Student: The target is a filamentous hemagglutinin N-terminal domain-containing protein from Pseudomonas: GSGLSHNKFSDYNVGQQGVILNNATGRTQETQLGGIILGNPNLGGRAANVILNEVNGGSPSQLKGYTEVAGQSAHVIVANPYGVSCNGCGFINTPKATLTTGKPVVRV

The starting nanobody, numbered sequentially along its chain, is: QLQLVESGGGLVQAGGSLRLSCTASGSAYEMGWFRQGPGKEREFVAVINVDGGTAYYVDSVKGRFTISRDNAKNTLYLQMNSLKSEDTAVYYCAASESEGMAYNYWGKGTRVTVSS

Predicted complex (target, then binder):
Amino acid sequence: GSGLSHNKFSDYNVGQQGVILNNATGRTQETQLGGIILGNPNLGGRAANVILNEVNGGSPSQLKGYTEVAGQSAHVIVANPYGVSCNGCGFINTPKATLTTGKPVVRV
Amino acid sequence: QLQLVESGGGLVQAGGSLRLSCTASGSAYEMGWFRQGPGKEREFVAVINVDGGTAYYVDSVKGRFTISRDNAKNTLYLQMNSLKSEDTAVYYCAASESEGMAYNYWGKGTRVTVSS
């Protein structure tokens, strides 16, 4: 694969419980935030290096808790042209997190 | 926006059984149950995949609890047998809309009390 997981949302927010981005290729995966999850079958056995969360619904994103990458560590991008705020946010198992109002361009 | 509503909680004697339900306002991908006991952090209980064919449980409930789902009704179930006092908790339903994100929607919870 391309090493990119591209997720598209109308709204993207992270509450105090956190969220888990599923980058796990096994049948199960242990996580800090949610215990055990099932692996992501759409990875085809190859985890992403970049997880892009593109938000297009016209509301800002409010990040008030942790975002965890389950499985292989990956760069997390939250892209929302209407804004992204971090108030008590954090990231688990990511070498880099990017919060941006820029529109992503993905070359195929 | 997916909404989740739990029901079926209540008071039950140790050794008894209880069935929890969680109705979703729309289709969900992965669904699961969590619980939070008095003075404890929320913990994972069980998860089931989108078609209901694969389930996984925390070790402390294996053999006693069964997770299932009815996709025609957008409903998740947890059959709890051989209940113990340590199963006392608020039980939360959680779901995702897609395979790329786990547990991005949560219910308000339903209370289960197991008396000795």

All structures and binding effects discussed here are computed predictions, not experimental measurements.

The first substitution is Thr54Asp, where the binder's threonine rests against target Leu38. What happens?

Tutor: This design is predicted to bind better and becomes the incumbent, the base for further substitutions. Asp54 forms a salt bridge with target Arg27, which also hydrogen-bonds to the binder's Ala55 backbone. Pairing that positive charge probably outweighs the lost packing.

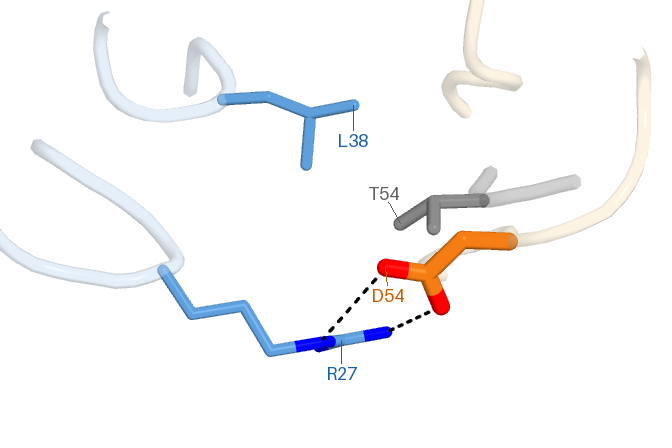
Thr54Asp beside Arg27 and Leu38, with the old side chain gray, the new one orange and target residues blue. Throughout, dashed lines are the polar contacts of just the one model drawn; the text counts only contacts that most of the models share.

Student: What about Asp54Trp/Ala102Met? Asp54 holds that salt bridge, while Ala102 touches target Ile20 and Ile37 and shares a backbone hydrogen bond with Ile20.

Tutor: The pair is predicted to impair binding severely. No reliable pose emerges, so lost charge pairing and crowding at position 102 are only possible causes.

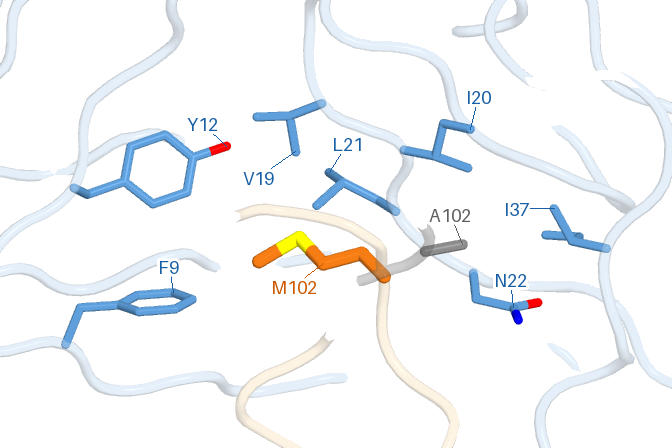
Ala102Met among target residues including Ile20, Leu21 and Ile37.

Student: And Ala102Gly alone, removing the methyl group beside those two isoleucines?

Tutor: It is predicted to bind far worse, again with no dependable placement on the target. Glycine may both sacrifice hydrophobic packing and loosen a backbone that must align with target Ile20.

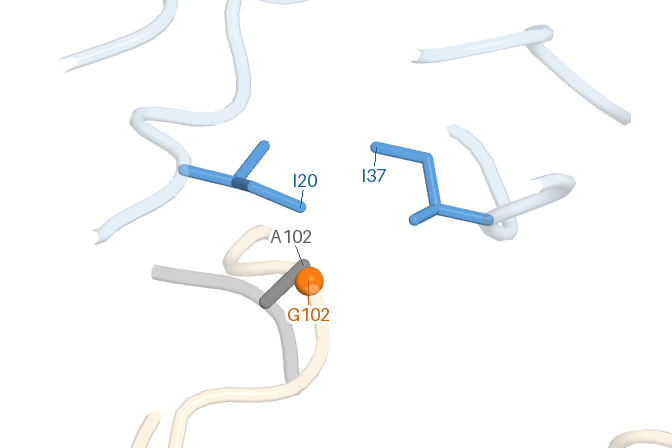
Ala102Gly laid onto the incumbent's pose, with target Ile20 and Ile37.

Student: Binder Glu99 contacts target Asn40 and Asn42, hydrogen-bonding to Asn42 and, through its backbone, to Asn22 and Asn40. How does Glu99Lys fare?

Tutor: Lysine is predicted to impair binding. It still touches Asn42, but the hydrogen bonds disappear, which likely explains the decline.

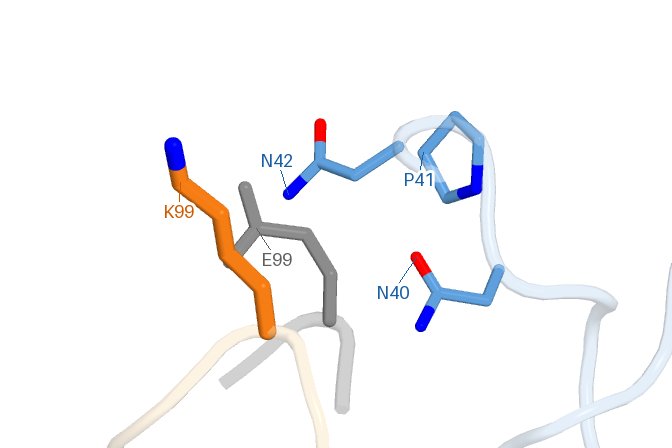
Glu99Lys near target Asn40, Pro41 and Asn42.

Student: Next is Glu30Gly/Met101Ile. Glu30 grazes target Ile37 and Leu38, and Met101 lies against target Phe9.

Tutor: Predicted binding is about the same, so the incumbent stays. Ile101 touches target Phe9 and Leu21, and binder Asn104 meets target Val19, but Glu99 stops packing against target Asn42. Gains and losses may cancel.

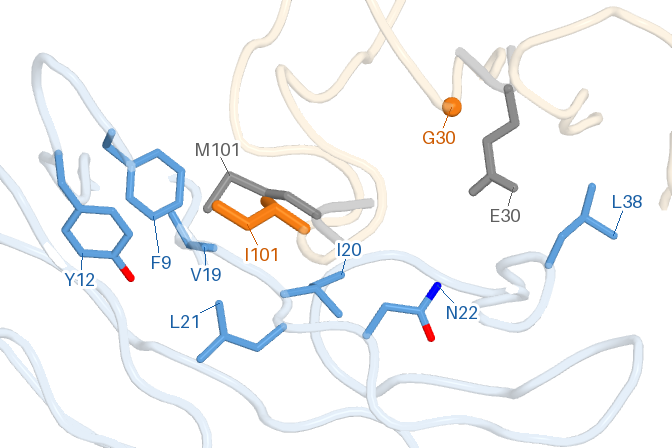
Glu30Gly/Met101Ile with target residues including Phe9, Leu21 and Leu38.

Student: What of Ile48Leu/Tyr56Trp? Ile48 only brushes target Leu38, while Tyr56 sits against target Thr28 and Ile36.

Tutor: This design is predicted to bind much worse and has no trustworthy pose. Tryptophan might be too bulky there, but its effect cannot be separated from that of Leu48.

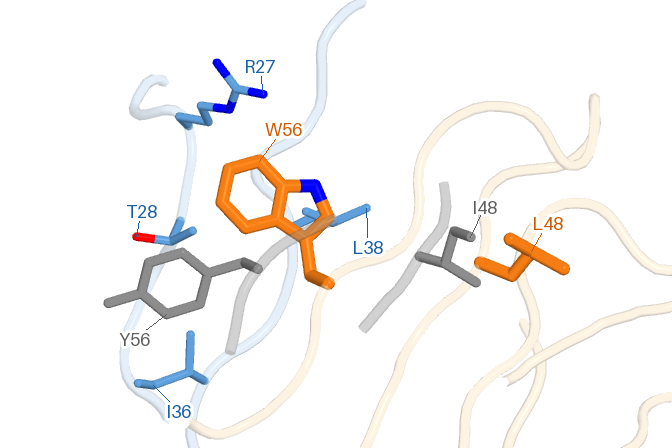
Ile48Leu/Tyr56Trp with target Arg27, Thr28, Ile36 and Leu38.

Student: Met101Phe puts an aromatic ring where methionine meets target Phe9. What follows?

Tutor: It is predicted to bind worse, although the ring reaches target Phe9, Tyr12, Val19 and Leu21. The contacts alone don't explain this; perhaps a rigid ring fits the patch awkwardly.

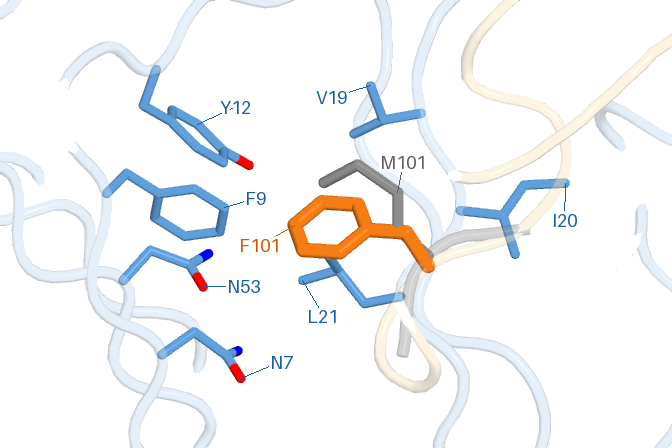
Met101Phe with target residues including Phe9, Tyr12, Val19 and Leu21.

Student: How about Glu99Pro, replacing the glutamate that bonds to target Asn22, Asn40 and Asn42?

Tutor: Proline is predicted to improve binding, and it joins Asp54 in the incumbent. It keeps the backbone bonds to Asn22 and Asn40 and nestles against target Asn40 and Pro41. Binder Tyr56 gains a hydrogen bond to target Arg27 as Ala55 loses its own. Proline's ring may hold the loop in a suitable shape.

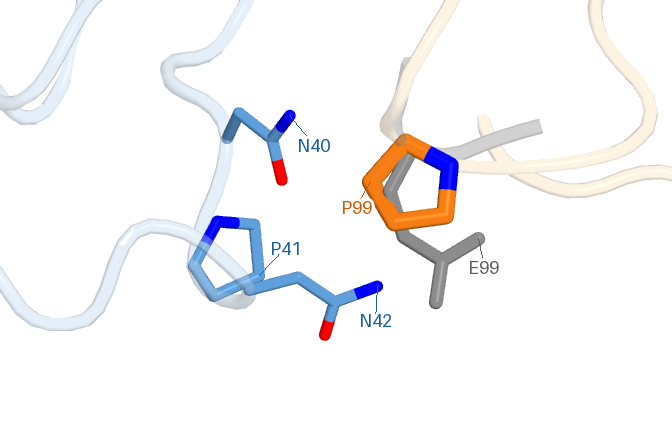
Glu99Pro near target Asn40, Pro41 and Asn42.

Student: Binder Tyr29 scarcely reaches target Pro41. What does Tyr29Trp do?

Tutor: It leaves predicted binding essentially unchanged and is not kept. The larger ring does rest on Pro41, but that contact apparently adds little.

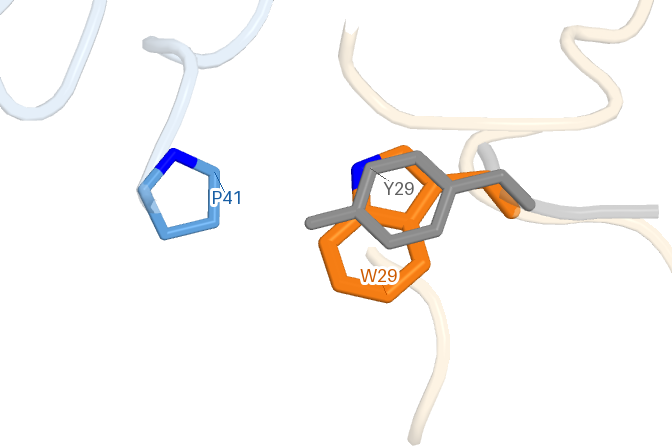
Tyr29Trp beside target Pro41.

Student: In this incumbent, Met101 touches target Phe9, Tyr12, Val19 and Leu21. And with Met101Val?

Tutor: The design is predicted to bind about equally well, so methionine stays. Valine reaches only Phe9, suggesting that covering the whole patch is unnecessary, though shifted contacts elsewhere may compensate.

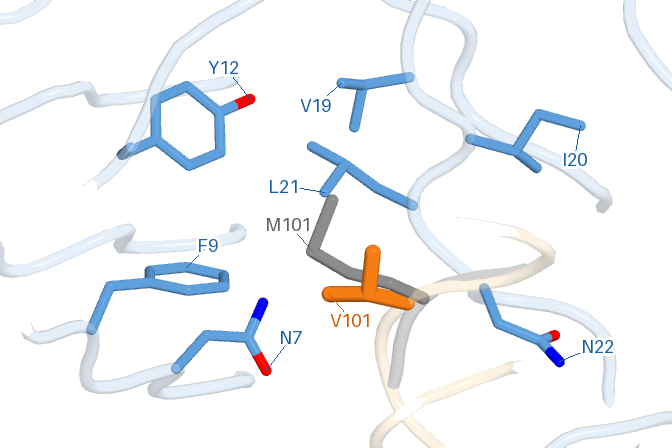
Met101Val with target residues including Phe9, Tyr12, Val19 and Leu21.

Student: Tyr56Leu replaces a tyrosine that hydrogen-bonds to target Arg27 and leans on Thr28 and Leu38. The result?

Tutor: It is predicted to impair binding greatly. Leucine touches target Thr28 and Ile36 but makes no bond to Arg27, and binder Pro99 loses its bond to target Asn22. This surface seems to suit tyrosine's flat ring and polar tip.

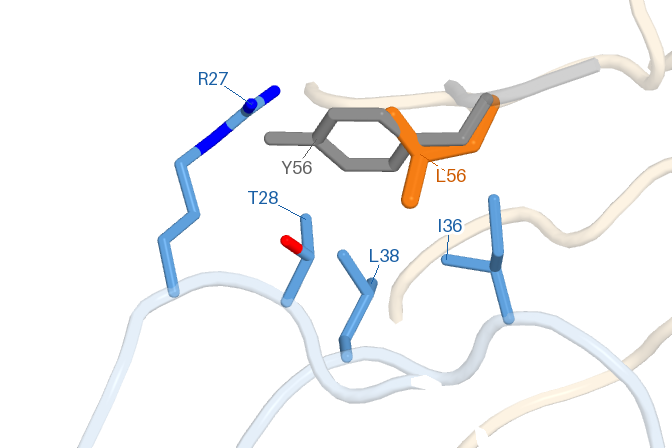
Tyr56Leu with target Arg27, Thr28, Ile36 and Leu38.

Student: Tyr56Thr/Pro99Asn changes that same tyrosine, plus the proline contacting target Asn22, Asn40 and Pro41.

Tutor: Together they give a design predicted to bind far worse, with no credible pose. Losing the aromatic ring, the loop's stiffness or both could be responsible.

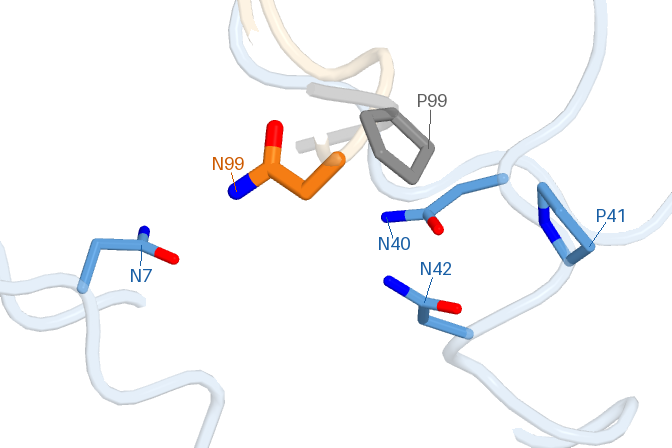
Pro99Asn laid onto the incumbent's pose, with target Asn7, Asn40, Pro41 and Asn42.

Student: Binder Tyr103 lies against target Gly34 and Ile37 and hydrogen-bonds to the Ile36 backbone. What about Tyr103Met?

Tutor: Methionine is predicted to impair binding sharply. Only a faint contact with Ile37 remains at this position, so the ring's packing and the hydrogen bond probably both matter.

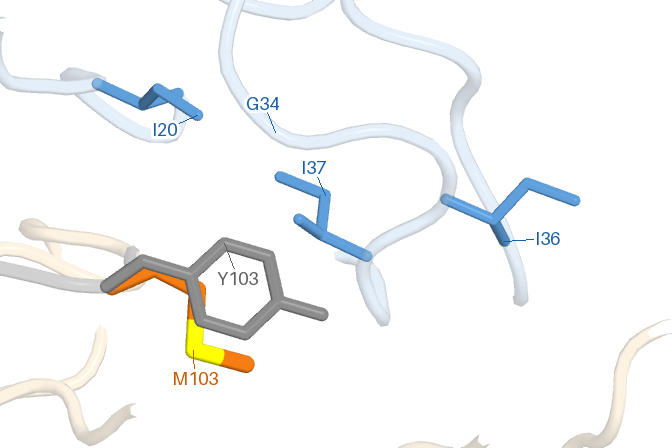
Tyr103Met with target Ile20, Gly34, Ile36 and Ile37.

Student: Next is Met101Ile/Asn104Gln. Met101 covers target Phe9, Tyr12, Val19 and Leu21, while Asn104 has no lasting contact.

Tutor: This design is predicted to bind far better and becomes the incumbent. Ile101 fits against target Phe9, Val19 and Leu21, and Gln104 skims target Phe9, Asp11 and Val19. A branched, less flexible side chain may suit this hydrophobic patch. However, Met101Ile made no clear difference alongside Glu30Gly, so neither substitution earns the credit alone.

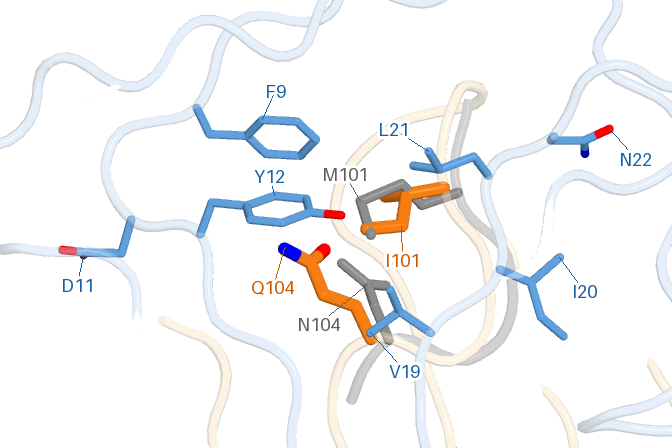
Met101Ile/Asn104Gln with target residues including Phe9, Asp11, Val19 and Leu21.

Student: Tyr56Phe/Tyr103Phe removes two hydroxyls. Tyr56 now touches target Thr28 and Ile36, and Tyr103 still meets Gly34, Ile37 and the Ile36 backbone.

Tutor: The pair is predicted to impair binding. Phe56 keeps the same contacts, whereas Phe103 retains only Ile37. That points toward the hydroxyl at 103, without isolating it.

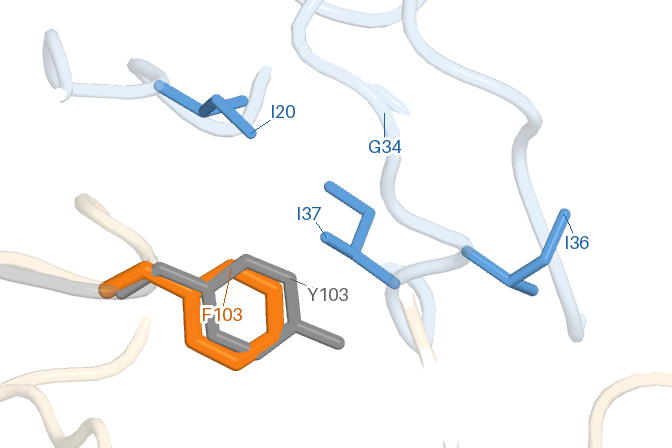
Tyr103Phe with target Ile20, Gly34, Ile36 and Ile37.

Student: And Asn49Ser, where the asparagine just brushes target Leu38?

Tutor: Predicted binding hardly moves, and the incumbent stands. Serine makes the same glancing contact, so probably neither residue contributes much.

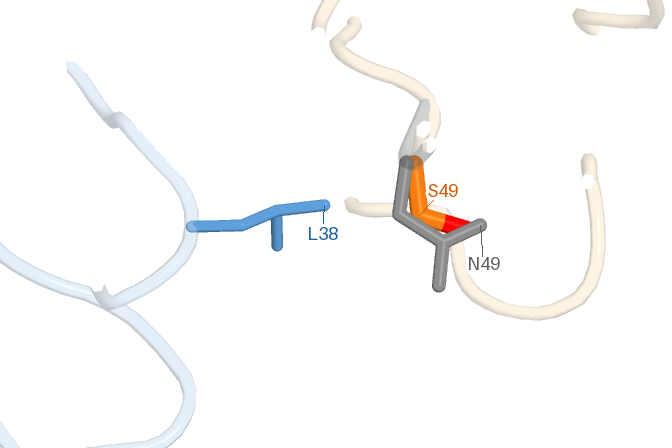
Asn49Ser beside target Leu38.

Student: What about Tyr29Val/Gly100Leu? Tyr29 grazes target Pro41, and Gly100 pairs backbone to backbone with target Asn22.

Tutor: That design is predicted to bind worse. Val29 grazes target Leu38, while Leu100 keeps the backbone bond and adds contacts with target Asn7 and Phe9. Binder Ile101 loses target Val19, hinting that the added bulk displaces the loop, though Val29 may contribute.

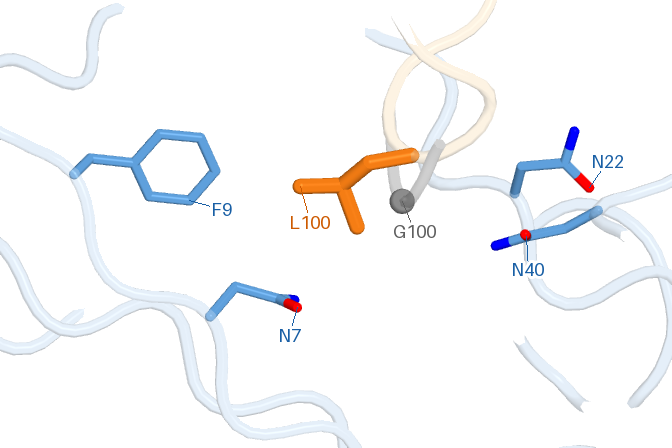
Gly100Leu with target Asn7, Phe9, Asn22 and Asn40.

Student: In Glu30Arg/Tyr103Phe, both old residues hydrogen-bond to the target's backbone, Glu30 at Leu38 and Tyr103 at Ile36. How does it fare?

Tutor: It is predicted to bind much worse. Both bonds vanish, as does the salt bridge from binder Asp54 to target Arg27. Arg30 makes only light contacts. New bonds from Phe103's backbone to target Ile20 and from binder Arg42 to target Gln17 suggest a shifted, less favorable fit.

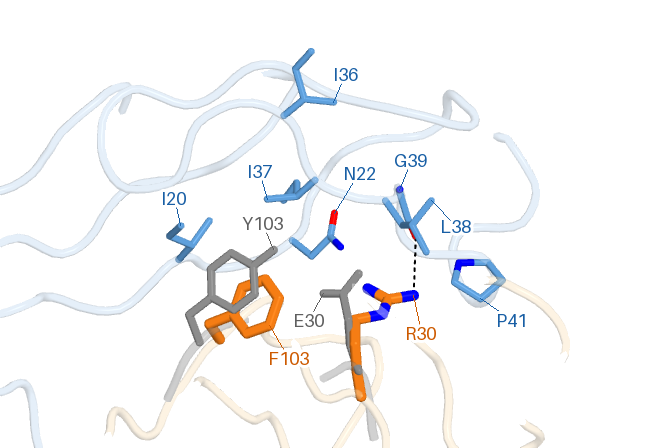
Glu30Arg/Tyr103Phe with target residues including Ile20, Ile36 and Leu38.

Student: And Pro99Ala/Gly100Leu, where the old backbones bond to target Asn40 and Asn22, respectively?

Tutor: These substitutions are predicted to impair binding heavily. Both bonds persist, and again Leu100 meets target Asn7 and Phe9 while Ile101 loses Val19. The contacts don't explain so large a drop; losing proline's restraint may compound the bulk at 100.

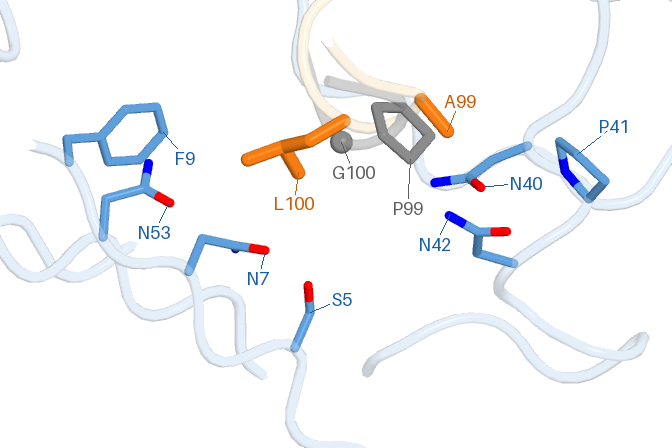
Pro99Ala/Gly100Leu with target residues including Asn7, Phe9 and Asn40.

Student: Which design comes out best overall?

Tutor: Thr54Asp/Glu99Pro/Met101Ile/Asn104Gln, which is predicted to bind far better than the start: QLQLVESGGGLVQAGGSLRLSCTASGSAYEMGWFRQGPGKEREFVAVINVDGGDAYYVDSVKGRFTISRDNAKNTLYLQMNSLKSEDTAVYYCAASESPGIAYQYWGKGTRVTVSS

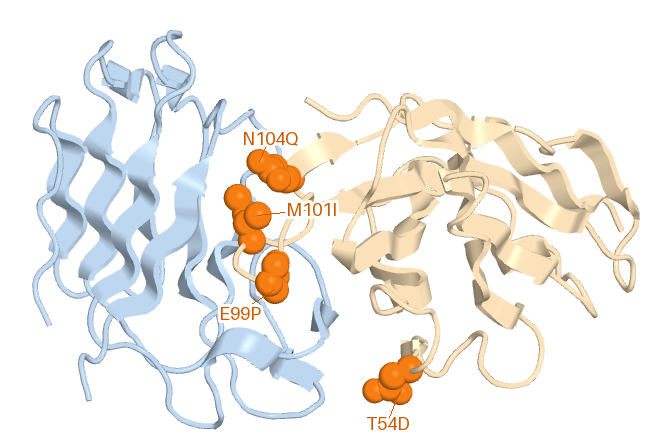
The final complex, with the target pale blue, the binder pale orange and side chains that differ from the start as orange spheres.

Student: So what does this target want from a binder?

Tutor: The predictions favor a binder loop whose backbone bonds to target Asn40, Asn22 and Ile20, with proline at 99, glycine at 100 and alanine at 102. At 101 they favor a nonaromatic hydrophobic side chain against target Phe9, at best isoleucine accompanied by Gln104. They also favor aspartate at 54, facing target Arg27, and tyrosines at 56 and 103, around target Ile36 and Ile37.

Binder positions 29 and 49 look more tolerant. The predictions argue against lysine at 99, phenylalanine at 101, glycine at 102 and removing either tyrosine's ring. Less certainly, since these came only in pairs, they disfavor bulk at 100, arginine at 30 and losing the hydroxyl at 103.